# Tuning a nanobody against the sulfurtransferase GlpE

The target was the bacterial thiosulfate sulfurtransferase GlpE: MAPKHGERFVELCDSVRGQIRECTVADVHAKLEQGQEILLFDVREDHEWEKGHIPQSQHLGKGIIERDIEEKVPDPEAEVYLYCGGGYRSALAAENLQKMGYRNVISMDGGFRGWKEAGYAVET

The starting nanobody, numbered sequentially along its chain, was: QVQLQESGGGLVQAGGSLRLSCAASGNFDNIPGDGWYRQAPGKEREFVAGINQYGDHYADSVKGRFTISRDNAKNTVYLQMNSLKPEDTAVYYCAALGSRIGDDYWGQGTQVTVSS

Predicted structure:
């Protein structure tokens, strides 16, 4: 069951979606099935990550991603995928990385919930 | 759908200047960013300059010589190229990265040739 979000939070996230890049869970799944190595970051909290995450993803929580992304992804033109539970937190993170000069950051719409609903593989 | 048309390329002597234009038309709303890329013969296409609502940025090889700008009323992006070097010789492409990763738009390219 998807969590209900407060109206102000939804409004904030909707305000950035026209200005960030997004993809679907199917887009990411297709890349992984093709054996592509992609930069895929889970921006959820530690406890969410520990309960399950997308194979080949790395954990980089929304609270720290701006501080730490340059060490992990020094090339601001690199293609970077972000996901959270449903695509809200990752949209905000994508906007912030764009402010830092990362032009090719993509937020996965549907998030980990959409990934699980599609029946795709999960790792713990 | 978005259509991009580059113009302003040509032949110029080293040390000279050119201004490239990229006019966009079509159903175009809140594109995350626009950019210029280039491809020299036998090389991979490389980033040159980009601009979005938060600012502009440049490849190290062109920093201080090239300036990207945007005219929102004309839906046009410019690349002012100063102090041109033979190494800048390439086909220059403008790009608009769409809000969905399947929706990137590219122009057909314009040739810039810098003679020594």
């Amino acid at each position: 069951m998807a969590p209900k979000h407060g109206e102000r939070f939804v409004e904030l996230c909707d305000s950035v979606r026209g200005q960030i890049r997004e993809c679907t869970v199917a887009d990411v799944h297709a890349k992984l099935e093709q054996g592509q190595e992609i930069l895929l970051f889970d921006v959820r909290e530690d406890h969410e990550w520990e309960k399950g995450h997308i194979p080949q993803s790395q954990h980089l929580g929304k609270g720290i991603i701006e501080r730490d992304i340059e060490e992990k992804v020094p090339d601001p033109e690199a293609e970077v995928y972000l996901y959270c539970g449903g695509g809200y937190r990752s949209a905000l993170a994508a906007e912030n990385l764009q402010k830092m000069g990362y032009r090719n950051v993509i937020s996965m719409d549907g998030g980990f919930r959409g990934w699980k609903e599609a029946g795709y593989a999960v790792e713990t | 759908q978005v259509q991009l048309q580059e113009s302003g390329g040509g032949l110029v002597q080293a040390g000279g200047s050119l201004r490239l234009s990229c006019a966009a038309s079509g159903n175009f709303d809140n594109i995350p960013g626009d950019g210029w890329y280039r491809q020299a013969p036998g090389k991979e296409r490389e980033f040159v300059a980009g601009i979005n609502q938060y600012g502009d940025h440049y490849a190290d090889s062109v920093k201080g010589r090239f300036t990207i700008s945007r005219d929102n009323a004309k839906n046009t992006v410019y690349l002012q190229m100063n102090s041109l070097k033979p190494e800048d010789t390439a086909v220059y492409y403008c790009a608009a990265l769409g809000s969905r990763i399947g929706d990137d738009y590219w122009g057909q390219g314009t040739q810039v040739t810098v003679s020594s």

All structures and outcomes here came from computation, and none was measured in an experiment.

1. N52I, placed in CDR2 of the starting design, seemed unfavorable to predicted binding. It exchanged a small amide that can form hydrogen bonds for a branched hydrocarbon that cannot. Neither version could be placed reliably on GlpE, so no contact explained the difference. The starting design remained the reference, the best design so far and the basis for the next candidate.

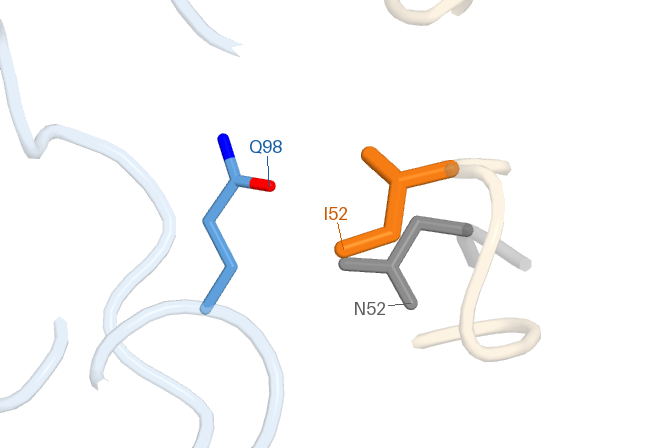
N52I near GlpE Gln98, with the old side chain in gray, the new one in orange and target residues in blue. Dashes in these pictures mark polar contacts in a single prediction; the text goes by what most predictions agree on, which may be fewer bonds.

2. Here was the deal with the candidate combining P32D, G33P, I51P and L97I: it was predicted to bind worse. These substitutions touched all three CDR loops, removing one proline and adding two, which could have changed the shapes available to the backbone. With the binding orientation still uncertain, none could be singled out, and all were dropped.

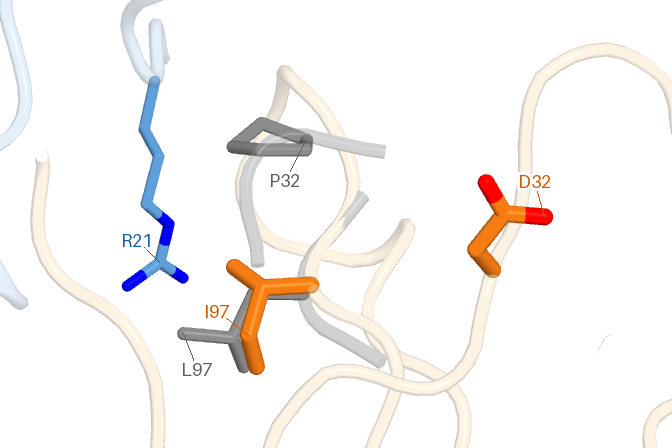
P32D and L97I near GlpE Arg21, with the old binder laid onto the new pose.

3. L97R, in CDR3, was likely an improvement, and it became the reference. The nanobody now had a well-defined position on GlpE, with its new arginine forming a salt bridge to the target's Glu77 and lying against the target's Arg21. That put two positive charges close together, but the long, polar side chain apparently offered enough to outweigh any repulsion.

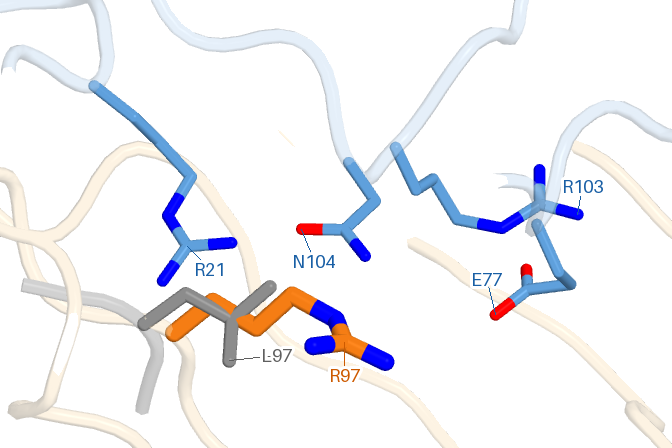
L97R among GlpE Arg21, Glu77, Arg103 and Asn104.

4. It seemed that I101N, when placed in the reference, was highly unfavorable to predicted binding. In CDR3, Ile101 had nestled against GlpE Cys23, Asp27 and Ile106, while its backbone hydrogen-bonded to that of GlpE Glu22. With asparagine, no reliable complex emerged. The two residues are similar in size, suggesting that this partly hydrophobic patch needed a nonpolar partner. Isoleucine stayed.

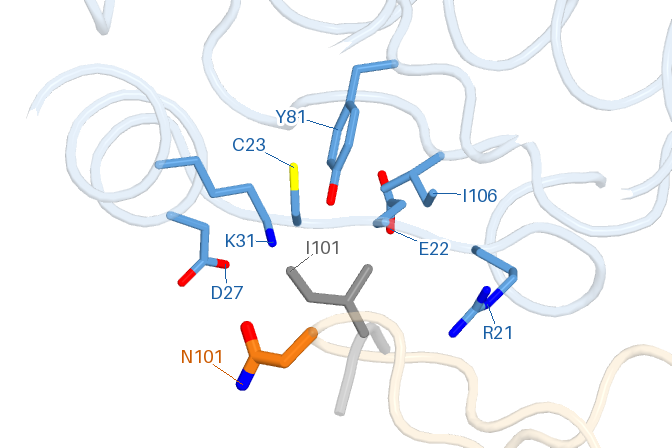
I101N laid onto the earlier design's pose, near GlpE Glu22, Cys23, Asp27 and Ile106.

5. The story with R100L was that it was predicted to bind far worse, so it was discarded. Arg100, in CDR3, had only grazed the target's Arg21 and Glu22, yet leucine left the nanobody without a clear binding orientation. Such faint contacts did not explain so large a loss.

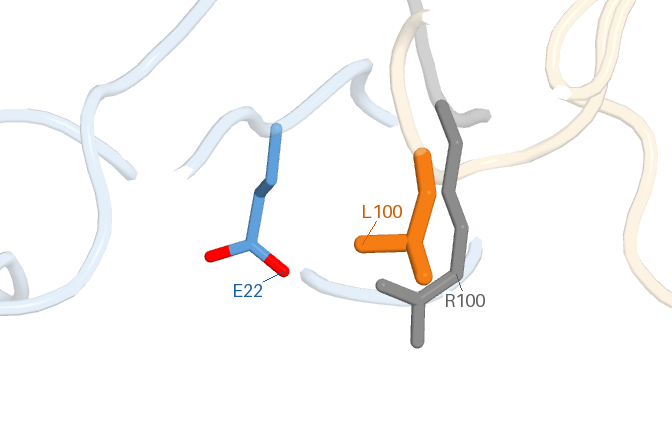
R100L beside GlpE Glu22.

6. G98S, R100K, I101T and D104N together were likely a major setback. In the reference's CDR3, the Gly98 backbone had hydrogen-bonded to GlpE Arg21, and Asp104 had formed a salt bridge with the same residue. This candidate added a side chain to that glycine, neutralized the aspartate and made position 101 more polar. Any of these, or the lysine at 100, might have cost it a dependable fit, and none was kept.

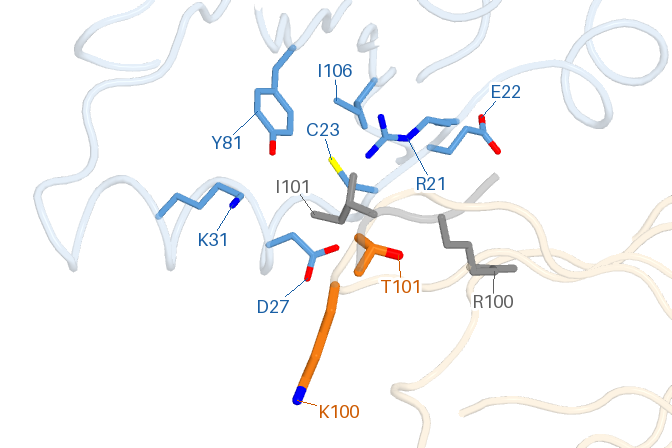
I101T and R100K near GlpE Arg21, Glu22, Cys23 and Ile106.

7. The set Y54F, S99D, I101V and D104N appeared strongly unfavorable to modelled binding. Tyr54, in CDR2, had rested on the helical GlpE residues Glu95, Gln98 and Lys99 and hydrogen-bonded to Glu95. Phenylalanine kept the ring but lacked the hydroxyl. Meanwhile, CDR3 again lost the charge that paired with GlpE Arg21 and gained an acid near GlpE Glu22. The complex became uncertain, the blame could not be divided, and the reference stood.

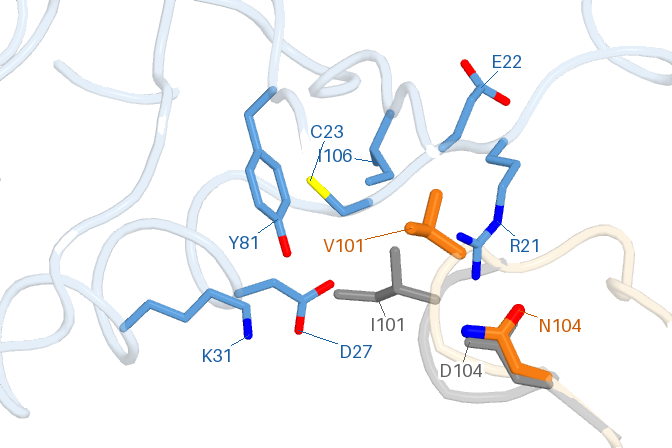
I101V and D104N laid onto the earlier design's pose, near GlpE Arg21, Cys23 and Ile106.

8. Here was the deal with F28T plus S99L: the candidate was expected to bind about the same. Position 28, in CDR1, made no lasting contact either way. Leu99 preserved serine's backbone hydrogen bond with GlpE Glu22 and added packing against the target's Gly18 and Gln19. The binder's Asp34 and Tyr37 gained hydrogen bonds to GlpE Arg103, although its Arg97 now sat near that positive residue too. The extra contacts brought no net benefit, and the pair was set aside.

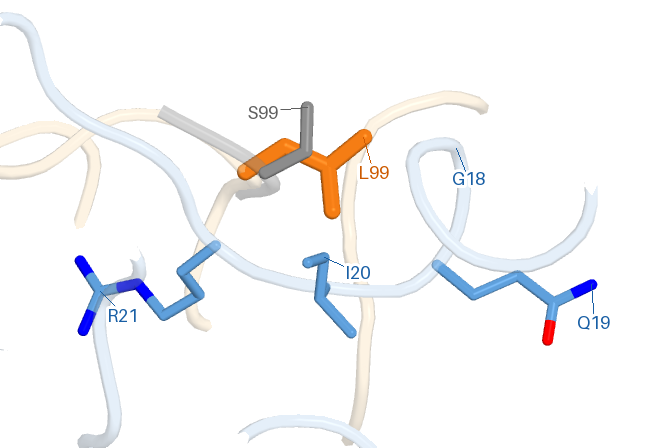
S99L beside GlpE Gly18, Gln19, Ile20 and Arg21.

9. Q53I, G55V, H57T and S99L together were likely a large improvement, and all four entered the reference. In CDR2, Ile53 gave up glutamine's hydrogen bond to GlpE Gln19 but still leaned on that residue. Val55 brushed the target's Gln98, Lys99 and Gly101, where glycine had made no consistent contact, while Thr57 touched GlpE Gly101 more lightly than histidine had. Leu99 again covered GlpE Gly18 and Gln19, and the binder's Asn52 gained a hydrogen bond to the backbone of GlpE Gln98. Since S99L had made no difference alongside F28T, the CDR2 substitutions probably mattered, perhaps because their beta-branched side chains restrained the loop.

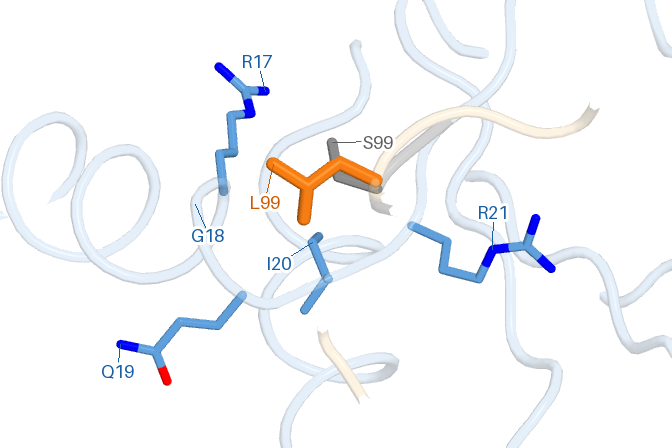
S99L against the GlpE stretch from Arg17 to Arg21.

10. It seemed that G33D with I101V was favorable to predicted binding, and both were carried forward. Gly33, in CDR1, had had no regular partner, whereas aspartate lay against GlpE Arg103 and formed a salt bridge with it. The smaller Val101 lost isoleucine's packing with GlpE Asp27, kept the target's Cys23 and Ile106, and restored a backbone hydrogen bond to GlpE Glu22 that the previous reference lacked. Neither substitution was tested alone. The binder's Arg97 also lost its salt bridge to GlpE Glu77, so that pairing was apparently dispensable here.

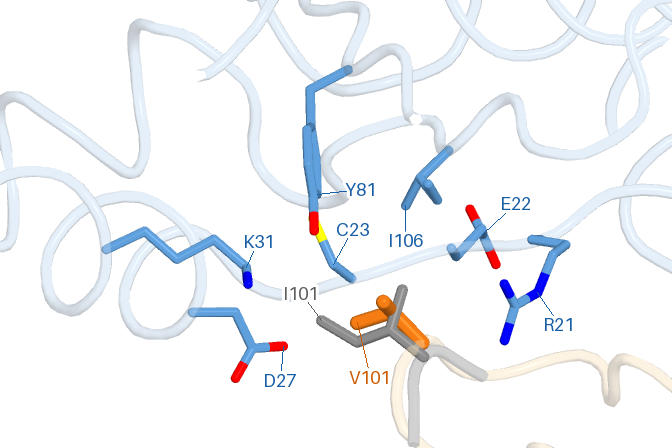
I101V near GlpE Glu22, Cys23, Asp27 and Ile106.

11. As for P32V, D33T, D34T and L99N, this candidate was predicted to bind about as well as the reference, which stayed. The two CDR1 threonines gave up a salt bridge and a backbone hydrogen bond to GlpE Arg103, and Asn99 kept its backbone bond to GlpE Glu22 but lost leucine's packing. In return, Val32 reached GlpE Ile20, Thr57 hydrogen-bonded to GlpE Arg103, and Arg97 recovered its bridge to GlpE Glu77. Gains and losses may simply have cancelled.

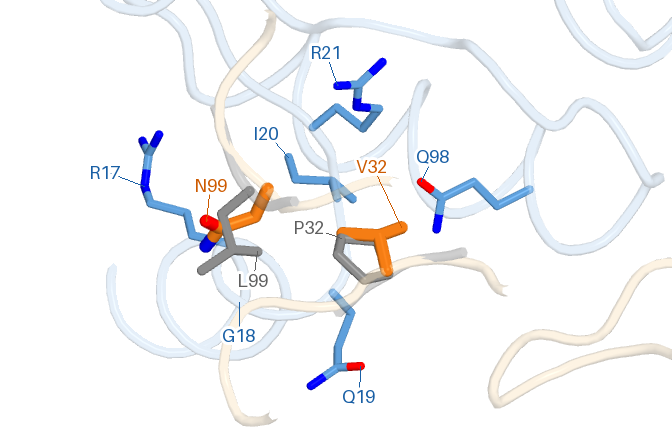
L99N and P32V near GlpE Gly18, Gln19, Ile20 and Arg21.

12. N52E was likely a severe setback and was rejected. The binder's Asn52 had hydrogen-bonded to the backbone of GlpE Gln98, and with glutamate the nanobody no longer settled convincingly on the target. Glutamate is longer, negatively charged and unable to donate a hydrogen bond, so it probably made a poor partner for that piece of backbone.

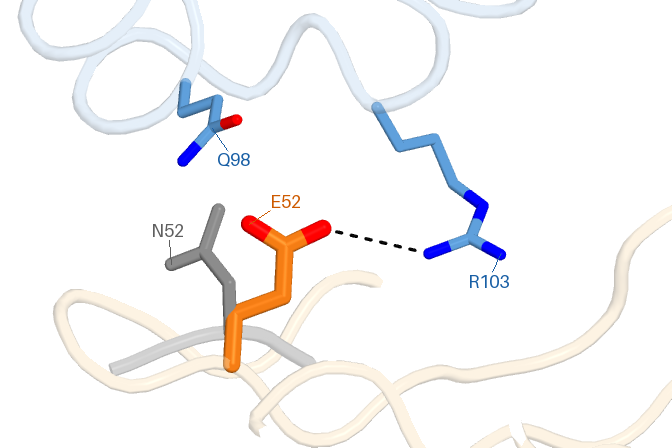
N52E near GlpE Gln98 and Arg103.

13. P32V and D56T, when placed in the reference, seemed inconsequential for predicted binding. Val32 retained proline's packing with GlpE Gln19 and Arg21 and added the target's Ile20, while position 56 in CDR2 remained out of contact. Elsewhere, the binder's Val101 reached GlpE Tyr81, and its Asn30 lost a hydrogen bond to the backbone of GlpE Gly18. Neither substitution was adopted.

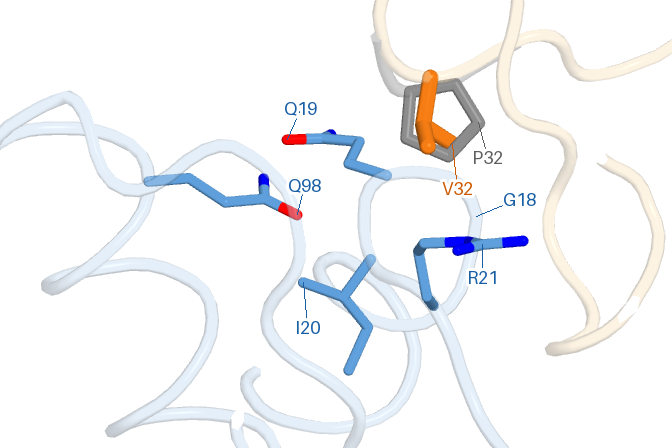
P32V near GlpE Gly18, Gln19, Ile20, Arg21 and Gln98.

14. Here was the deal with P32V alone: it was predicted to bind about the same. Valine again added contact with GlpE Ile20, and the binder's Asn30 again let go of GlpE Gly18. That exchange had now accompanied Val32 each time and looked like an even trade. Proline stayed.

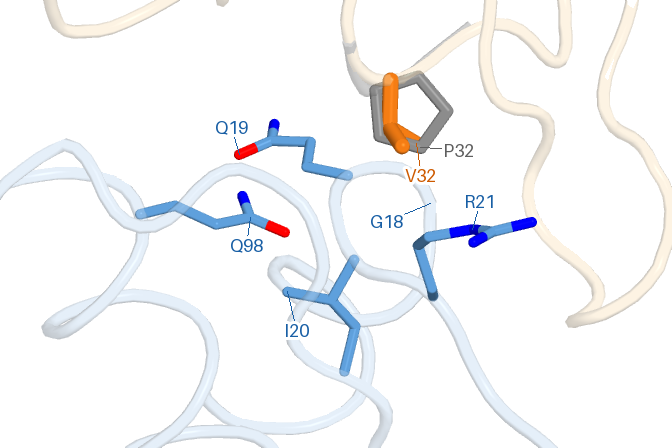
P32V beside GlpE Gly18 through Arg21, with Gln98 also drawn.

15. Y54D with R97Y was likely a large step backward, and the reference held. Aspartate removed the CDR2 ring that had covered GlpE Glu95, Gln98 and Lys99, and would have brought a negative charge toward that glutamate. Tyrosine replaced the flexible Arg97, which had fitted against GlpE Arg21 and Asn104. No trustworthy arrangement of the complex remained, and either substitution could have been responsible.

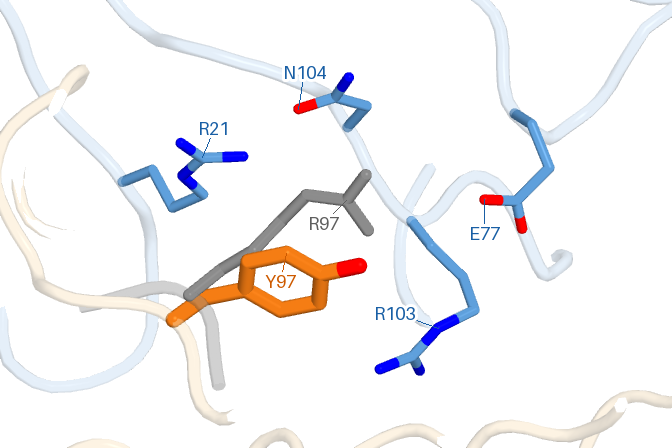
R97Y among GlpE Arg21, Glu77, Arg103 and Asn104.

16. On its own, D56T appeared to make no difference to computed binding and was not retained. Neither aspartate nor threonine at this CDR2 position engaged GlpE consistently, which probably explained why the charge could be removed at no cost.

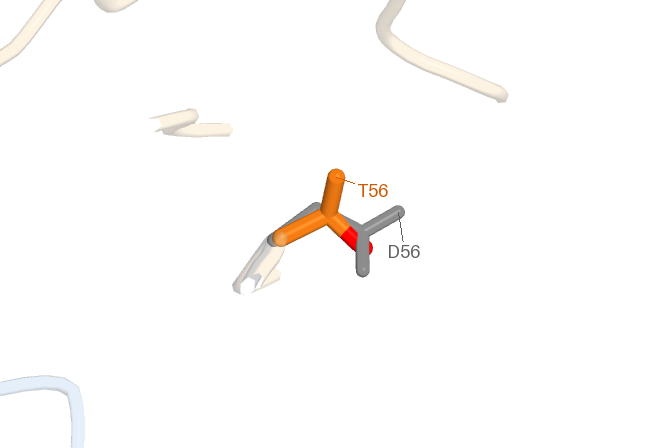
D56T, with no target residue close enough to be drawn.

17. The story with G102N was that its expected binding was about the same. In CDR3, Gly102 had just skimmed GlpE Arg21, and asparagine added only a light touch on GlpE Asp27. Its neighbor Val101 gained a backbone hydrogen bond to GlpE Arg21 and contact with GlpE Tyr81. There seemed to be room for a side chain but little reward for one, so glycine remained.

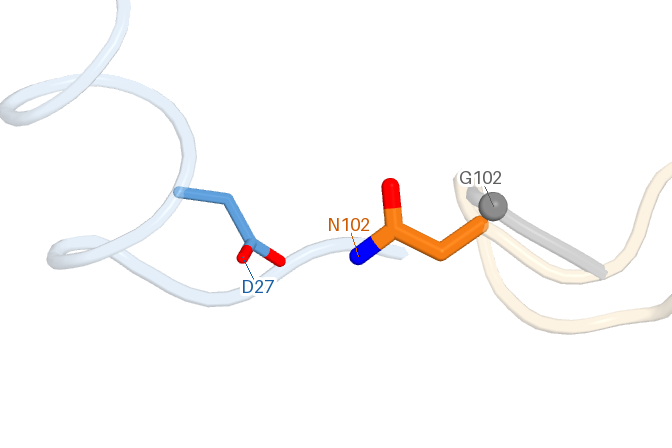
G102N beside GlpE Asp27.

18. D33Y with R97P was likely a major setback. Tyr33 still lay against GlpE Arg103 but could not form aspartate's salt bridge. Pro97 kept contact with GlpE Arg21 and lost the target's Asn104. CDR1 loosened too, as Asn30, Pro32 and Asp34 each gave up an interaction. Because candidate 11 had tolerated losing the same salt bridge, proline's constraint on CDR3 was a plausible culprit, though tyrosine's bulk could not be excluded. Both were dropped.

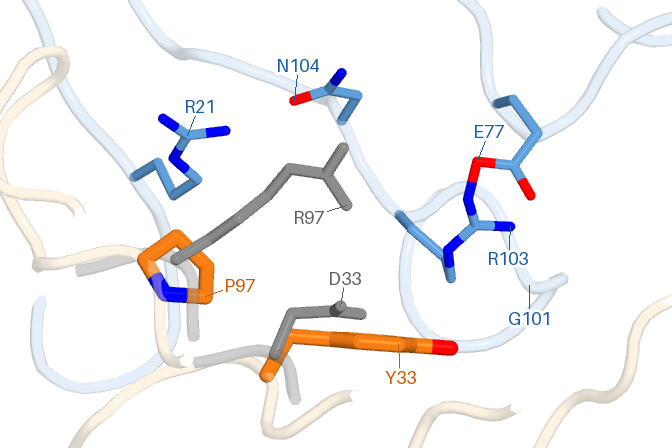
R97P and D33Y near GlpE Arg21, Arg103 and Asn104.

19. It seemed that D34E with G50E was unfavorable to predicted binding. In CDR2, Glu50 turned glycine's glancing contact with GlpE Arg103 into close packing and a salt bridge. In CDR1, however, position 34 lost its backbone hydrogen bond to that arginine, Asp33 stopped resting against it, and Asn30 and Pro32 also lost contacts. The new bridge may have come at the expense of CDR1's fit, and the reference was unchanged.

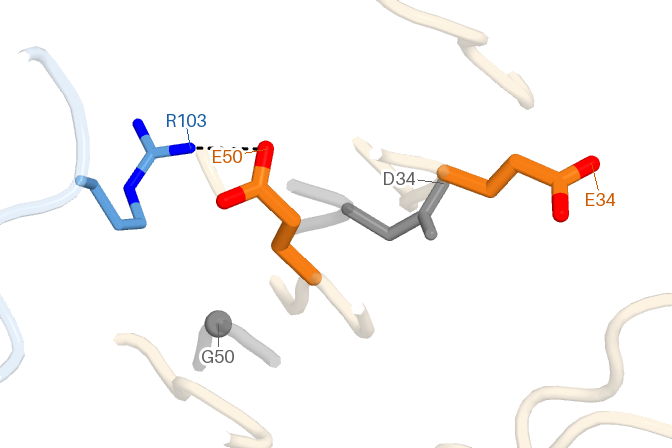
G50E and D34E around GlpE Arg103.

Candidate 10 was the best design overall and was predicted to bind far better than the start. It carried G33D, Q53I, G55V, H57T, L97R, S99L and I101V.

Its sequence was: QVQLQESGGGLVQAGGSLRLSCAASGNFDNIPDDGWYRQAPGKEREFVAGINIYVDTYADSVKGRFTISRDNAKNTVYLQMNSLKPEDTAVYYCAARGLRVGDDYWGQGTQVTVSS

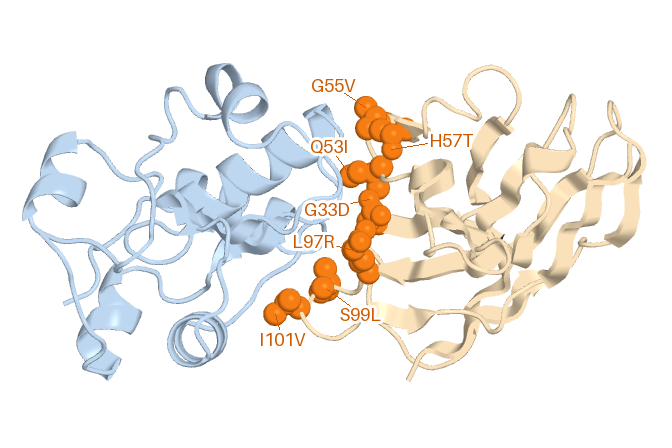
The whole final complex, with GlpE in pale blue, the nanobody in pale orange and side chains that differ from the start as orange spheres.

So what did GlpE want from a binder? In CDR3, the predictions favored a backbone at positions 98 to 101 that hydrogen-bonded to the target's Arg21 and Glu22. They also favored a branched, nonpolar side chain at 101 against GlpE Cys23 and Ile106, and arginine at both 97 and 100. Asp104 paired with GlpE Arg21, although its contribution was never isolated.

In CDR2, the predictions favored Asn52 for its hydrogen bond to the target's backbone, Tyr54 against the helix bearing GlpE Glu95, and the beta-branched group at 53, 55 and 57, which arrived with Leu99. In CDR1, Asp33 suited GlpE Arg103, though other contacts apparently could stand in for it, and either proline or valine served at 32. The framework's Tyr37 and Phe47 completed the interface against GlpE Glu77 and Arg103.

The predictions argued against a polar residue at 101, leucine at 100, and glutamate or isoleucine at 52. Combinations that replaced the binder's Tyr54, Arg97 or Asp104 also fared badly, as did the pair that crowded another acid around GlpE Arg103.